Engineer: The target is a PepSY domain-containing protein from Hyphomicrobium.

Target sequence: MLNALTSGVPDAQAQAPVQVASSDEEMPAEIIAVQIRKQGYECINPKSAKRDPKASEADLPVWILTCENATYRVRLVGDMADHVEKL

Starting antibody Fv, numbered sequentially along each chain: VH: EVQLVQSGAEVKKPGESLKISCKGSGYDVTKYFIGWVRQMPGKGLEWMGMIYFNSGWTYYSEKFKVQVTISADKSISTAYLQWSSLKASDTAMYYCARLVFDDHIYFDYWGQGTLVTVSS VL: DIVMTQTPLSLSVTPGQPASISCRSSQSLLAKNGVTNLHWYLQKPGQSPQLLIYEGSKRFSGVPDRFSGSGSGTDFTLKISRVEAEDVGVYYCMQGLNLPLTFGQGTKVEIK

Backbone model:
Amino acid sequence: MLNALTSGVPDAQAQAPVQVASSDEEMPAEIIAVQIRKQGYECINPKSAKRDPKASEADLPVWILTCENATYRVRLVGDMADHVEKL
Amino acid sequence: EVQLVQSGAEVKKPGESLKISCKGSGYDVTKYFIGWVRQMPGKGLEWMGMIYFNSGWTYYSEKFKVQVTISADKSISTAYLQWSSLKASDTAMYYCARLVFDDHIYFDYWGQGTLVTVSS
Amino acid sequence: DIVMTQTPLSLSVTPGQPASISCRSSQSLLAKNGVTNLHWYLQKPGQSPQLLIYEGSKRFSGVPDRFSGSGSGTDFTLKISRVEAEDVGVYYCMQGLNLPLTFGQGTKVEIK
């Protein structure tokens, strides 16, 4: 039986799994890298992806993707790269 | 050699909780996602969701997002699939598989499967 | 969600004869980088699925050359030039273009 010792709060008992939306500001760089590669951009060893609050709008998030070879500003619509700008 | 070893078969009753595991070895688990796939008896493959070991970030298919919890403990290279209250309709084979995110997204290595049987 | 449709759902083949499985997607799986986001898996009886073909036509490590994948856009074909007893099982196509990842219904291949 899973025990309370591995959880300081009975999260699994008290609430449904909802954590995906809560970490949107730190999306794995690999997800965004795959999308820009589908658009023909090169990303070697993606390192980080951070939401750019200055450039983001409510429905049009903008991410700063840092790769070993380059840094990109990426606008997503759903999970698709709508616009990619090499910085 | 890349290996994914899953926990053993489970026989449970409706309403019970369950957490099954998937341990990766032979590669750097912090660089990959683990996906979970359900196969109901006599049925096809259904992608349930995935987790990135490095950050714990999860993504769920819409069908499963309120039904299961996906988690991981990177210190022991183990991903988990968890139910708080099993139903008979959860009877299925559950696979974990390593997701490759290159120019495309695909599974390259699969665990052996964990059979979960939920019956009164 | 991208819908993946396989035909036939079941196929009975004489050993040594060819087999052909179709997979159709509800939208194009060809990305601007020229990569086809269509993959094929085989699940042998009692076993886990295994990667067979990726990117529409590339054989995964250890996959015999009697297996080939072709197609573009929305229509894809897996061919087995000479079916062997070890090829029985269920074949699945999967798209890796968009989340959620989606599979075809599967094609059961049997020896008659």
């Amino acid at each position: 039986m899973l025990n309370a010792l591995t959880s300081g709060v009975p999260d699994a008992q008290a609430q449904a799994p909802v954590q995906v939306a809560s970490s949107d500001e730190e999306m794995p760089a690999e997800i965004i890298a795959v999308q820009i590669r589908k658009q023909g951009y090169e990303c070697i060893n993606p390192k980080s992806a951070k939401r750019d609050p200055k450039a983001s709008e409510a429905d049009l998030p903008v991410w700063i993707l840092t790769c070993e070879n380059a840094t990109y500003r990426v606008r997503l619509v759903g999970d698709m790269a709508d616009h990619v700008e090499k910085l | 050699e890349v290996q994914l070893v899953q926990s053993g078969a489970e026989v449970k009753k409706p309403g019970e909780s369950l957490k099954i595991s998937c341990k990766g070895s032979g590669y750097d688990v912090t660089k990959y996602f683990i996906g979970w796939v359900r196969q109901m008896p006599g049925k096809g493959l259904e992608w349930m969701g995935m987790i990135y070991f490095n950050s714990g970030w999860t993504y769920y298919s819409e069908k499963f997002k309120v039904q299961v919890t996906i988690s991981a403990d990177k210190s022991i290279s183990t991903a988990y699939l968890q139910w708080s209250s099993l139903k008979a309709s959860d009877t299925a084979m559950y696979y974990c598989a390593r997701l490759v995110f290159d120019d495309h997204i695909y599974f390259d290595y699969w665990g052996q499967g964990t059979l979960v049987t939920v019956s009164s | 969600d991208i819908v993946m449709t396989q035909t036939p759902l079941s196929l009975s083949v004489t050993p040594g004869q060819p087999a052909s499985i179709s997979c159709r997607s509800s939208q194009s799986l060809l990305a601007k980088n020229g990569v086809t986001n269509l993959h094929w898996y085989l699940q042998k009886p009692g076993q886990s699925p295994q990667l067979l073909i990726y990117e529409g036509s590339k054989r995964f490590s250890g996959v015999p050359d009697r297996f080939s994948g072709s197609g573009s856009g929305t229509d894809f074909t897996l061919k087995i030039s000479r079916v062997e007893a070890e090829d029985v099982g269920v074949y699945y196509c999967m798209q890796g273009l968009n989340l959620p990842l989606t599979f075809g219904q599967g094609t059961k291949v049997e020896i008659k």

Analyst: The structures and binding effects here are computed, not measured.

Engineer: What does the first trial, heavy-chain K31->T, do?

Analyst: Predicted affinity is about the same, so the starting design remains the reference, our best so far. Neither residue makes steady contact with the target.

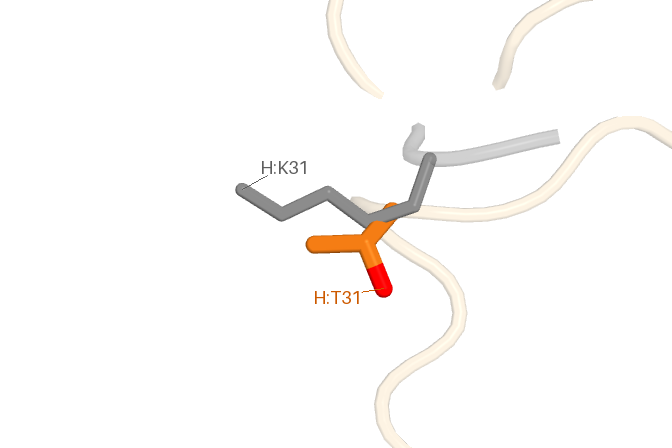
Heavy-chain K31->T, with the old side chain gray and the new orange; target residues, blue elsewhere, are too distant to appear. Only one of the repeated predictions is pictured each time, with dashes for its possible hydrogen bonds; a bond that most other predictions lack is treated as absent in the text.

Engineer: And heavy-chain I105->Y, in CDR-H3?

Analyst: This swap is predicted to strengthen binding and joins the reference. Isoleucine rests against target V34, while tyrosine also covers I31 and hydrogen-bonds to Q35. A ring with a polar tip seems suited to this partly hydrophobic helix. As the pose shifts, heavy-chain D102 gains a salt bridge with target R37.

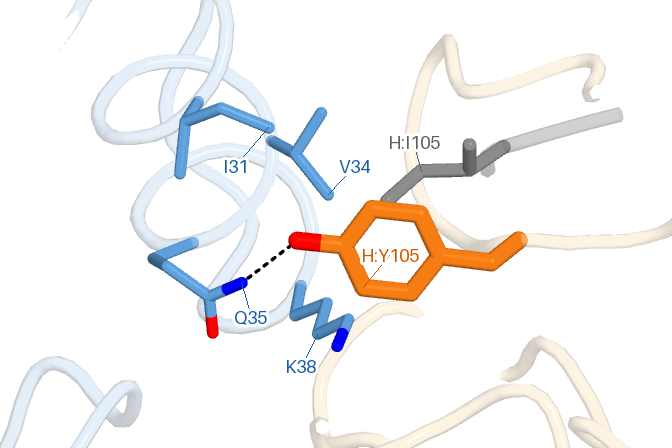
Heavy-chain I105->Y beside target I31, V34, Q35 and K38.

Engineer: What about heavy-chain Y105->V?

Analyst: Predicted affinity is lower, so tyrosine stays. Valine only grazes target V34 and is probably too short to reach I31 or Q35. The salt bridge to target R37 also disappears.

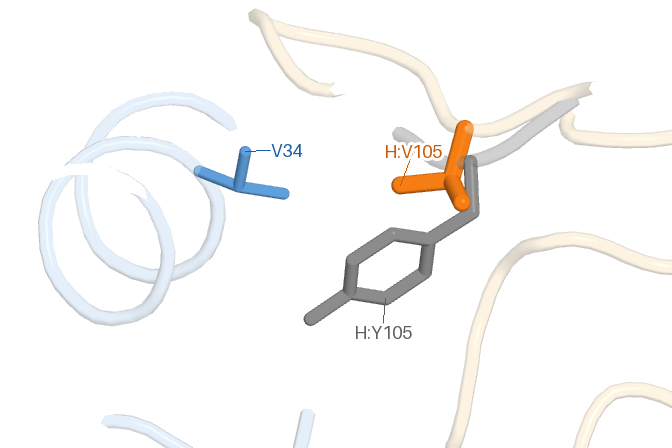
Heavy-chain Y105->V near target V34.

Engineer: How does heavy-chain M50->I fare in CDR-H2?

Analyst: It roughly ties by the score and is not kept. The pose moves, but neither side chain steadily engages the target.

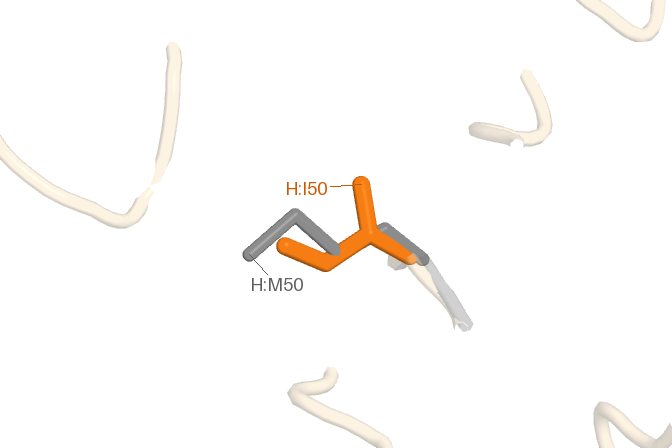
Heavy-chain M50->I, with no target residue close enough to show.

Engineer: And heavy-chain Y52->P, in the same loop?

Analyst: That is predicted to weaken binding, so the reference stands. Tyrosine lies against target P28 and E30 and hydrogen-bonds to E30. Proline makes no lasting contact, suggesting that the ring's coverage matters.

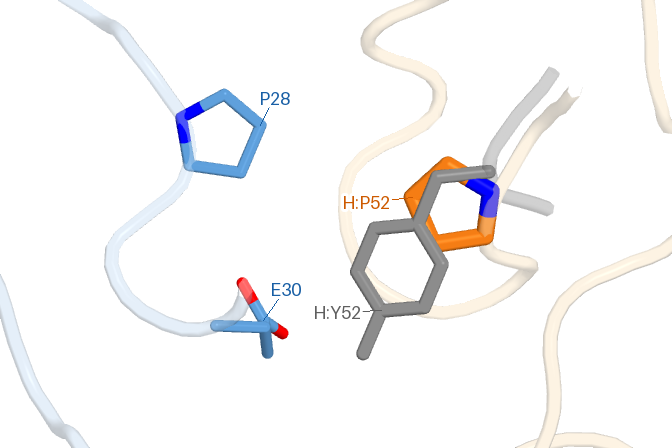
Heavy-chain Y52->P beside target P28 and E30.

Engineer: What happens with light-chain K32->E, in CDR-L1?

Analyst: Predicted affinity is far lower, and lysine stays. It pairs backbone to backbone with target K38 and leans on Q39. The variant cannot be placed reliably, so contacts offer no explanation, though the charge reversal may contribute.

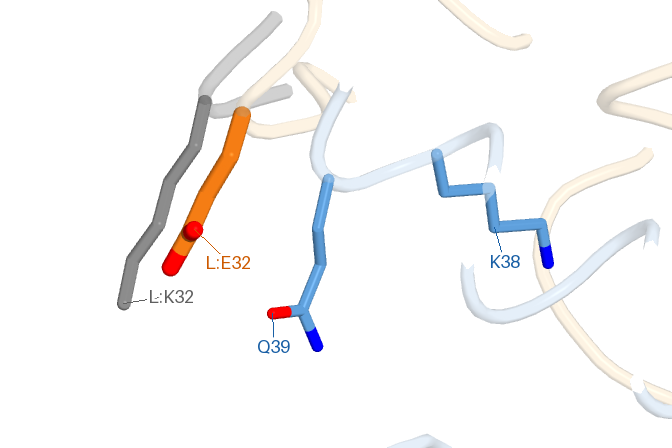
Light-chain K32->E with target K38 and Q39.

Engineer: Suppose light-chain N33->Y and L97->W come together?

Analyst: The pair is inferior by the score and is dropped. In CDR-L1, asparagine nestles against target R37 and K38 and hydrogen-bonds to their backbone, whereas tyrosine merely brushes R37. In CDR-L3, tryptophan preserves leucine's contacts with target K38. That hints at the lost asparagine, but neither swap is isolated.

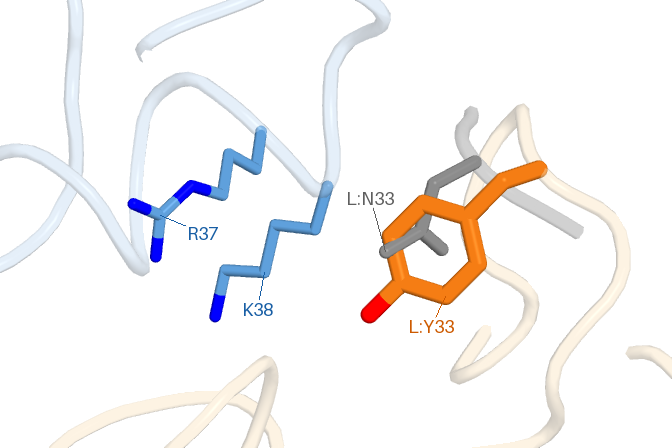
Light-chain N33->Y beside target R37 and K38.

Engineer: How about heavy-chain D103->L with H104->T, in CDR-H3?

Analyst: Predicted affinity is higher, and both enter the reference. Leucine sits against target R37, as aspartate does, and adds a backbone hydrogen bond to K38. Threonine, like histidine, only skims target V34 and K38. The pose shifts, rearranging light-chain hydrogen bonds around target Q35 and K38. Leucine may suit the arginine's hydrocarbon stem, but the credit belongs to the pair.

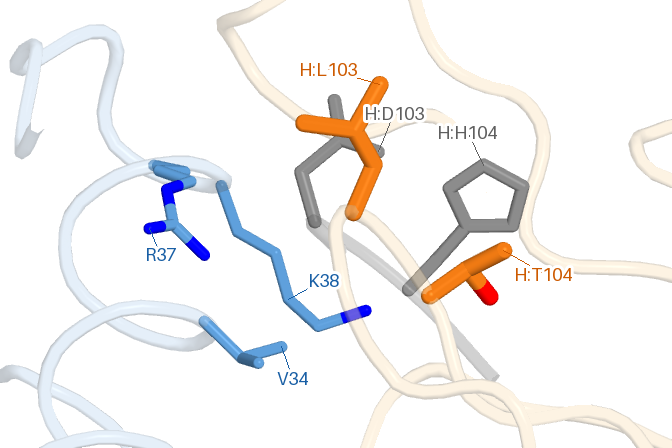
Heavy-chain D103->L and H104->T with target V34, R37 and K38.

Engineer: And nearby, heavy-chain F101->V?

Analyst: It is superior by the score and is carried forward. Phenylalanine touches target E30 and V34, valine only V34. Meanwhile, heavy-chain F33 regains target P28, heavy-chain Y105 hydrogen-bonds to target D79, and target K38 trades its bond to the backbone of heavy-chain L103 for one to light-chain L97. The smaller side chain may let its neighbours settle better.

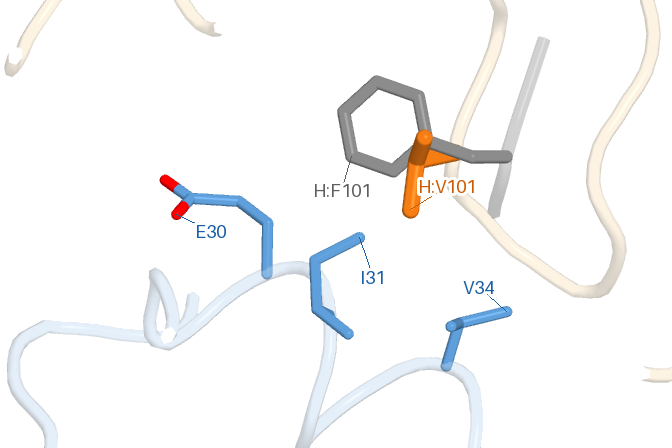
Heavy-chain F101->V beside target E30, I31 and V34.

Engineer: What does light-chain L97->G do?

Analyst: The swap is predicted to weaken binding, so leucine stays. Glycine retains the backbone hydrogen bonds to target Q35 and K38 but has no side chain to support K38. Heavy-chain V101 and L103 also slip off target V34 and R37. Lost packing and a looser loop are plausible causes.

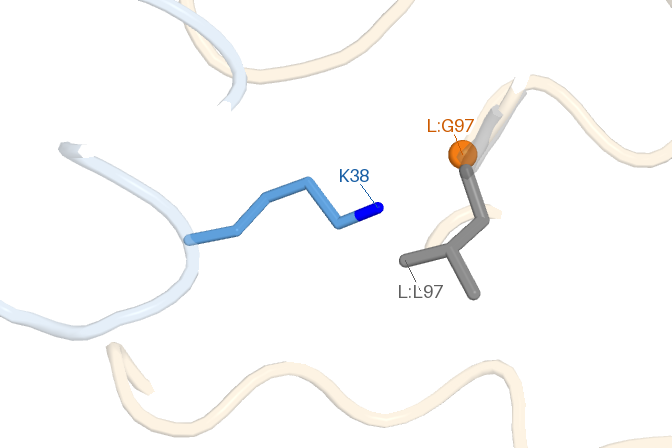
Light-chain L97->G next to target K38.

Engineer: What about combining heavy-chain Y52->R and Y105->K?

Analyst: Predicted affinity is much lower, and neither is kept. In the reference, the first tyrosine covers target P28 and E30, and the second I31 and V34. Flexible, charged side chains probably replace those rings poorly, but there is no trustworthy pose, and the two effects cannot be separated.

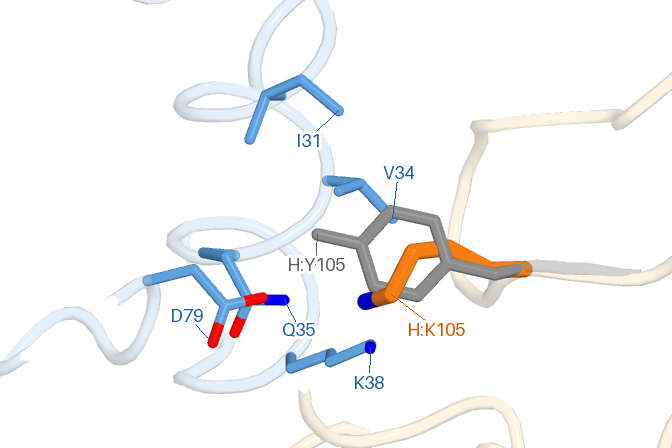
Heavy-chain Y105->K, overlaid on the reference pose, with target I31, V34, Q35, K38 and D79.

Engineer: And light-chain N37->R, in CDR-L1?

Analyst: It is far inferior by the score and is discarded. Asparagine scarcely reaches target K38, while arginine presses against it, and light-chain N33 loses its hold on target R37 and K38. Bulk and positive charge beside the lysine probably displace the loop.

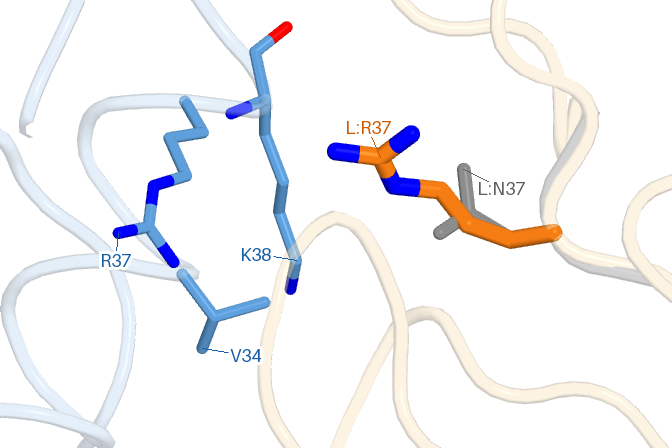
Light-chain N37->R with target V34, R37 and K38.

Engineer: How does a trial of light-chain A31->T plus N37->D turn out?

Analyst: Predicted affinity is essentially unchanged, so the reference holds. Threonine touches target K38 as alanine does, and aspartate forms a salt bridge with it. However, light-chain N33 and L97 lose backbone hydrogen bonds to that lysine, perhaps offsetting the gain.

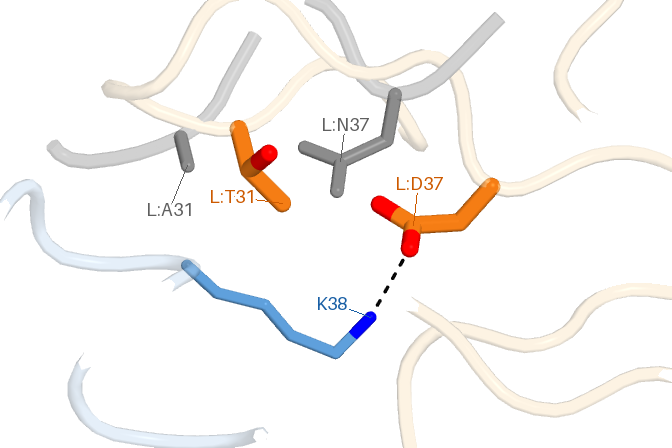
Light-chain A31->T and N37->D around target K38.

Engineer: What of heavy-chain S55->D, in CDR-H2?

Analyst: It comes out about level by the score, and serine stays. Either residue only grazes target P28, so little seems to depend on it.

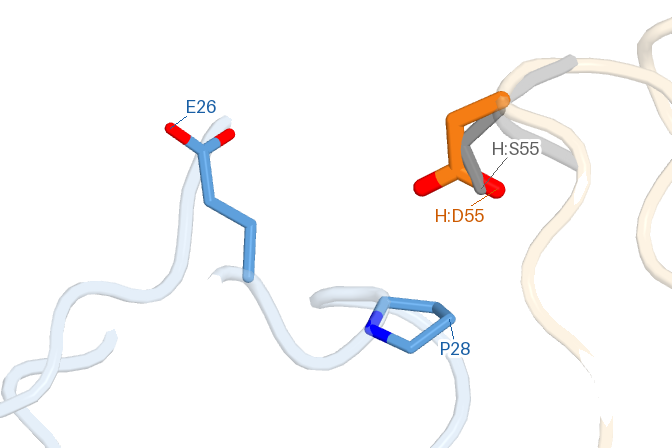
Heavy-chain S55->D near target E26 and P28.

Engineer: And heavy-chain Y52->W?

Analyst: Predicted binding hardly changes, so tyrosine remains. Tryptophan still covers target P28 and E30, without the hydrogen bond to E30. Set beside the proline trial, this suggests aromatic packing matters more than that bond.

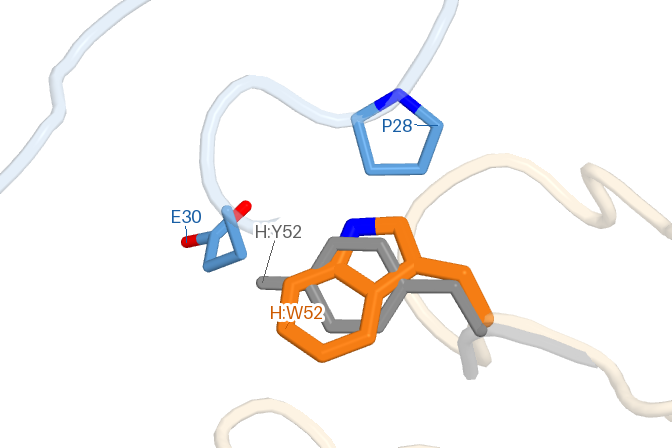
Heavy-chain Y52->W beside target P28 and E30.

Engineer: What does heavy-chain W57->Y do in that loop?

Analyst: Predicted affinity is similar, and the swap is not adopted. Both rings lie against target M27 and P28, with tyrosine exchanging contact with target I31 for S23, apparently an even trade.

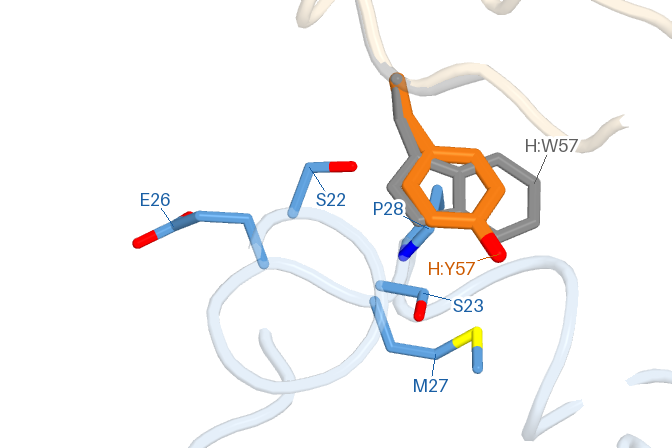
Heavy-chain W57->Y with target S22, S23, E26, M27 and P28.

Engineer: And light-chain G96->R, in CDR-L3?

Analyst: It is predicted to weaken binding greatly, so glycine stays. Arginine keeps the backbone hydrogen bond to target K38 and adds a salt bridge with target D79, but brings its positive charge close to that lysine. Other hydrogen bonds to target Q35 and D79 are lost. Repulsion and crowding probably outweigh the new bridge.

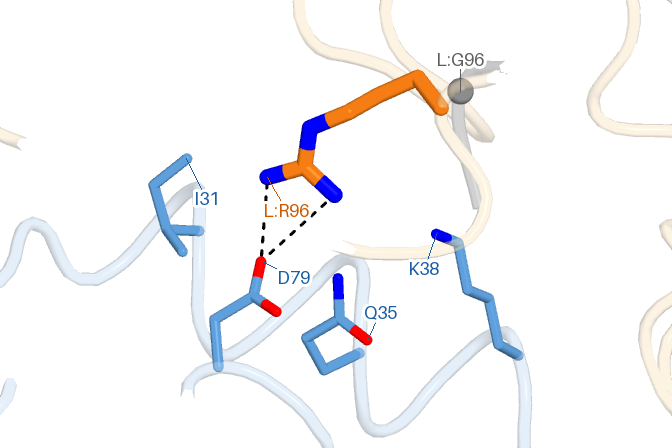
Light-chain G96->R among target I31, Q35, K38 and D79.

Engineer: Which design is best overall?

Analyst: The one carrying heavy-chain F101->V, D103->L, H104->T and I105->Y. Its predicted affinity is far higher than the starting design's, and its interface is modelled with confidence.

Final sequence: VH: EVQLVQSGAEVKKPGESLKISCKGSGYDVTKYFIGWVRQMPGKGLEWMGMIYFNSGWTYYSEKFKVQVTISADKSISTAYLQWSSLKASDTAMYYCARLVVDLTYYFDYWGQGTLVTVSS VL: DIVMTQTPLSLSVTPGQPASISCRSSQSLLAKNGVTNLHWYLQKPGQSPQLLIYEGSKRFSGVPDRFSGSGSGTDFTLKISRVEAEDVGVYYCMQGLNLPLTFGQGTKVEIK

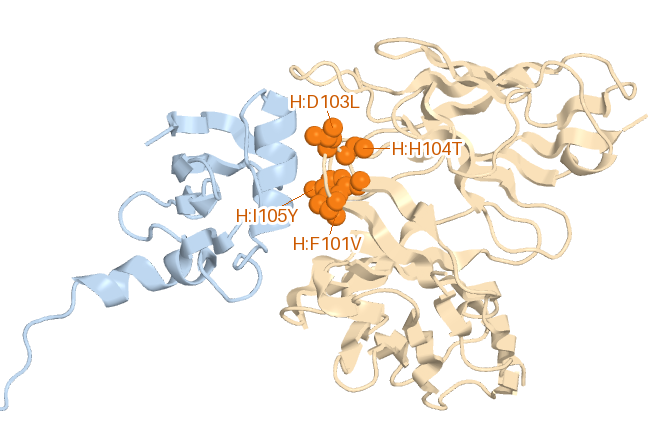
The whole final complex, with the target pale blue, the binder pale orange and side chains that differ from the start as orange spheres.

Engineer: What does this target want from a binder?

Analyst: Along the target's helix, the predictions favor tyrosine at heavy-chain 105, covering target I31 and V34 and bonding to Q35 and D79. They prefer compact valine at heavy-chain 101 and the leucine-threonine pair at 103 and 104, with heavy-chain D102 bridging to target R37. Around target P28, aromatic rings suit heavy-chain 52 and 57, where tyrosine and tryptophan fare alike.

Around target K38, they favor keeping light-chain K32, N33, G96 and L97, which supply backbone hydrogen bonds and close packing. They disfavor removing the rings at heavy-chain 52 or 105, stripping the side chain from light-chain 97, placing glutamate at light-chain 32, or putting arginine at light-chain 37 or 96. A new salt bridge brings no predicted gain in the trials where neighbouring hydrogen bonds to target K38 or D79 are traded for a charged light-chain residue.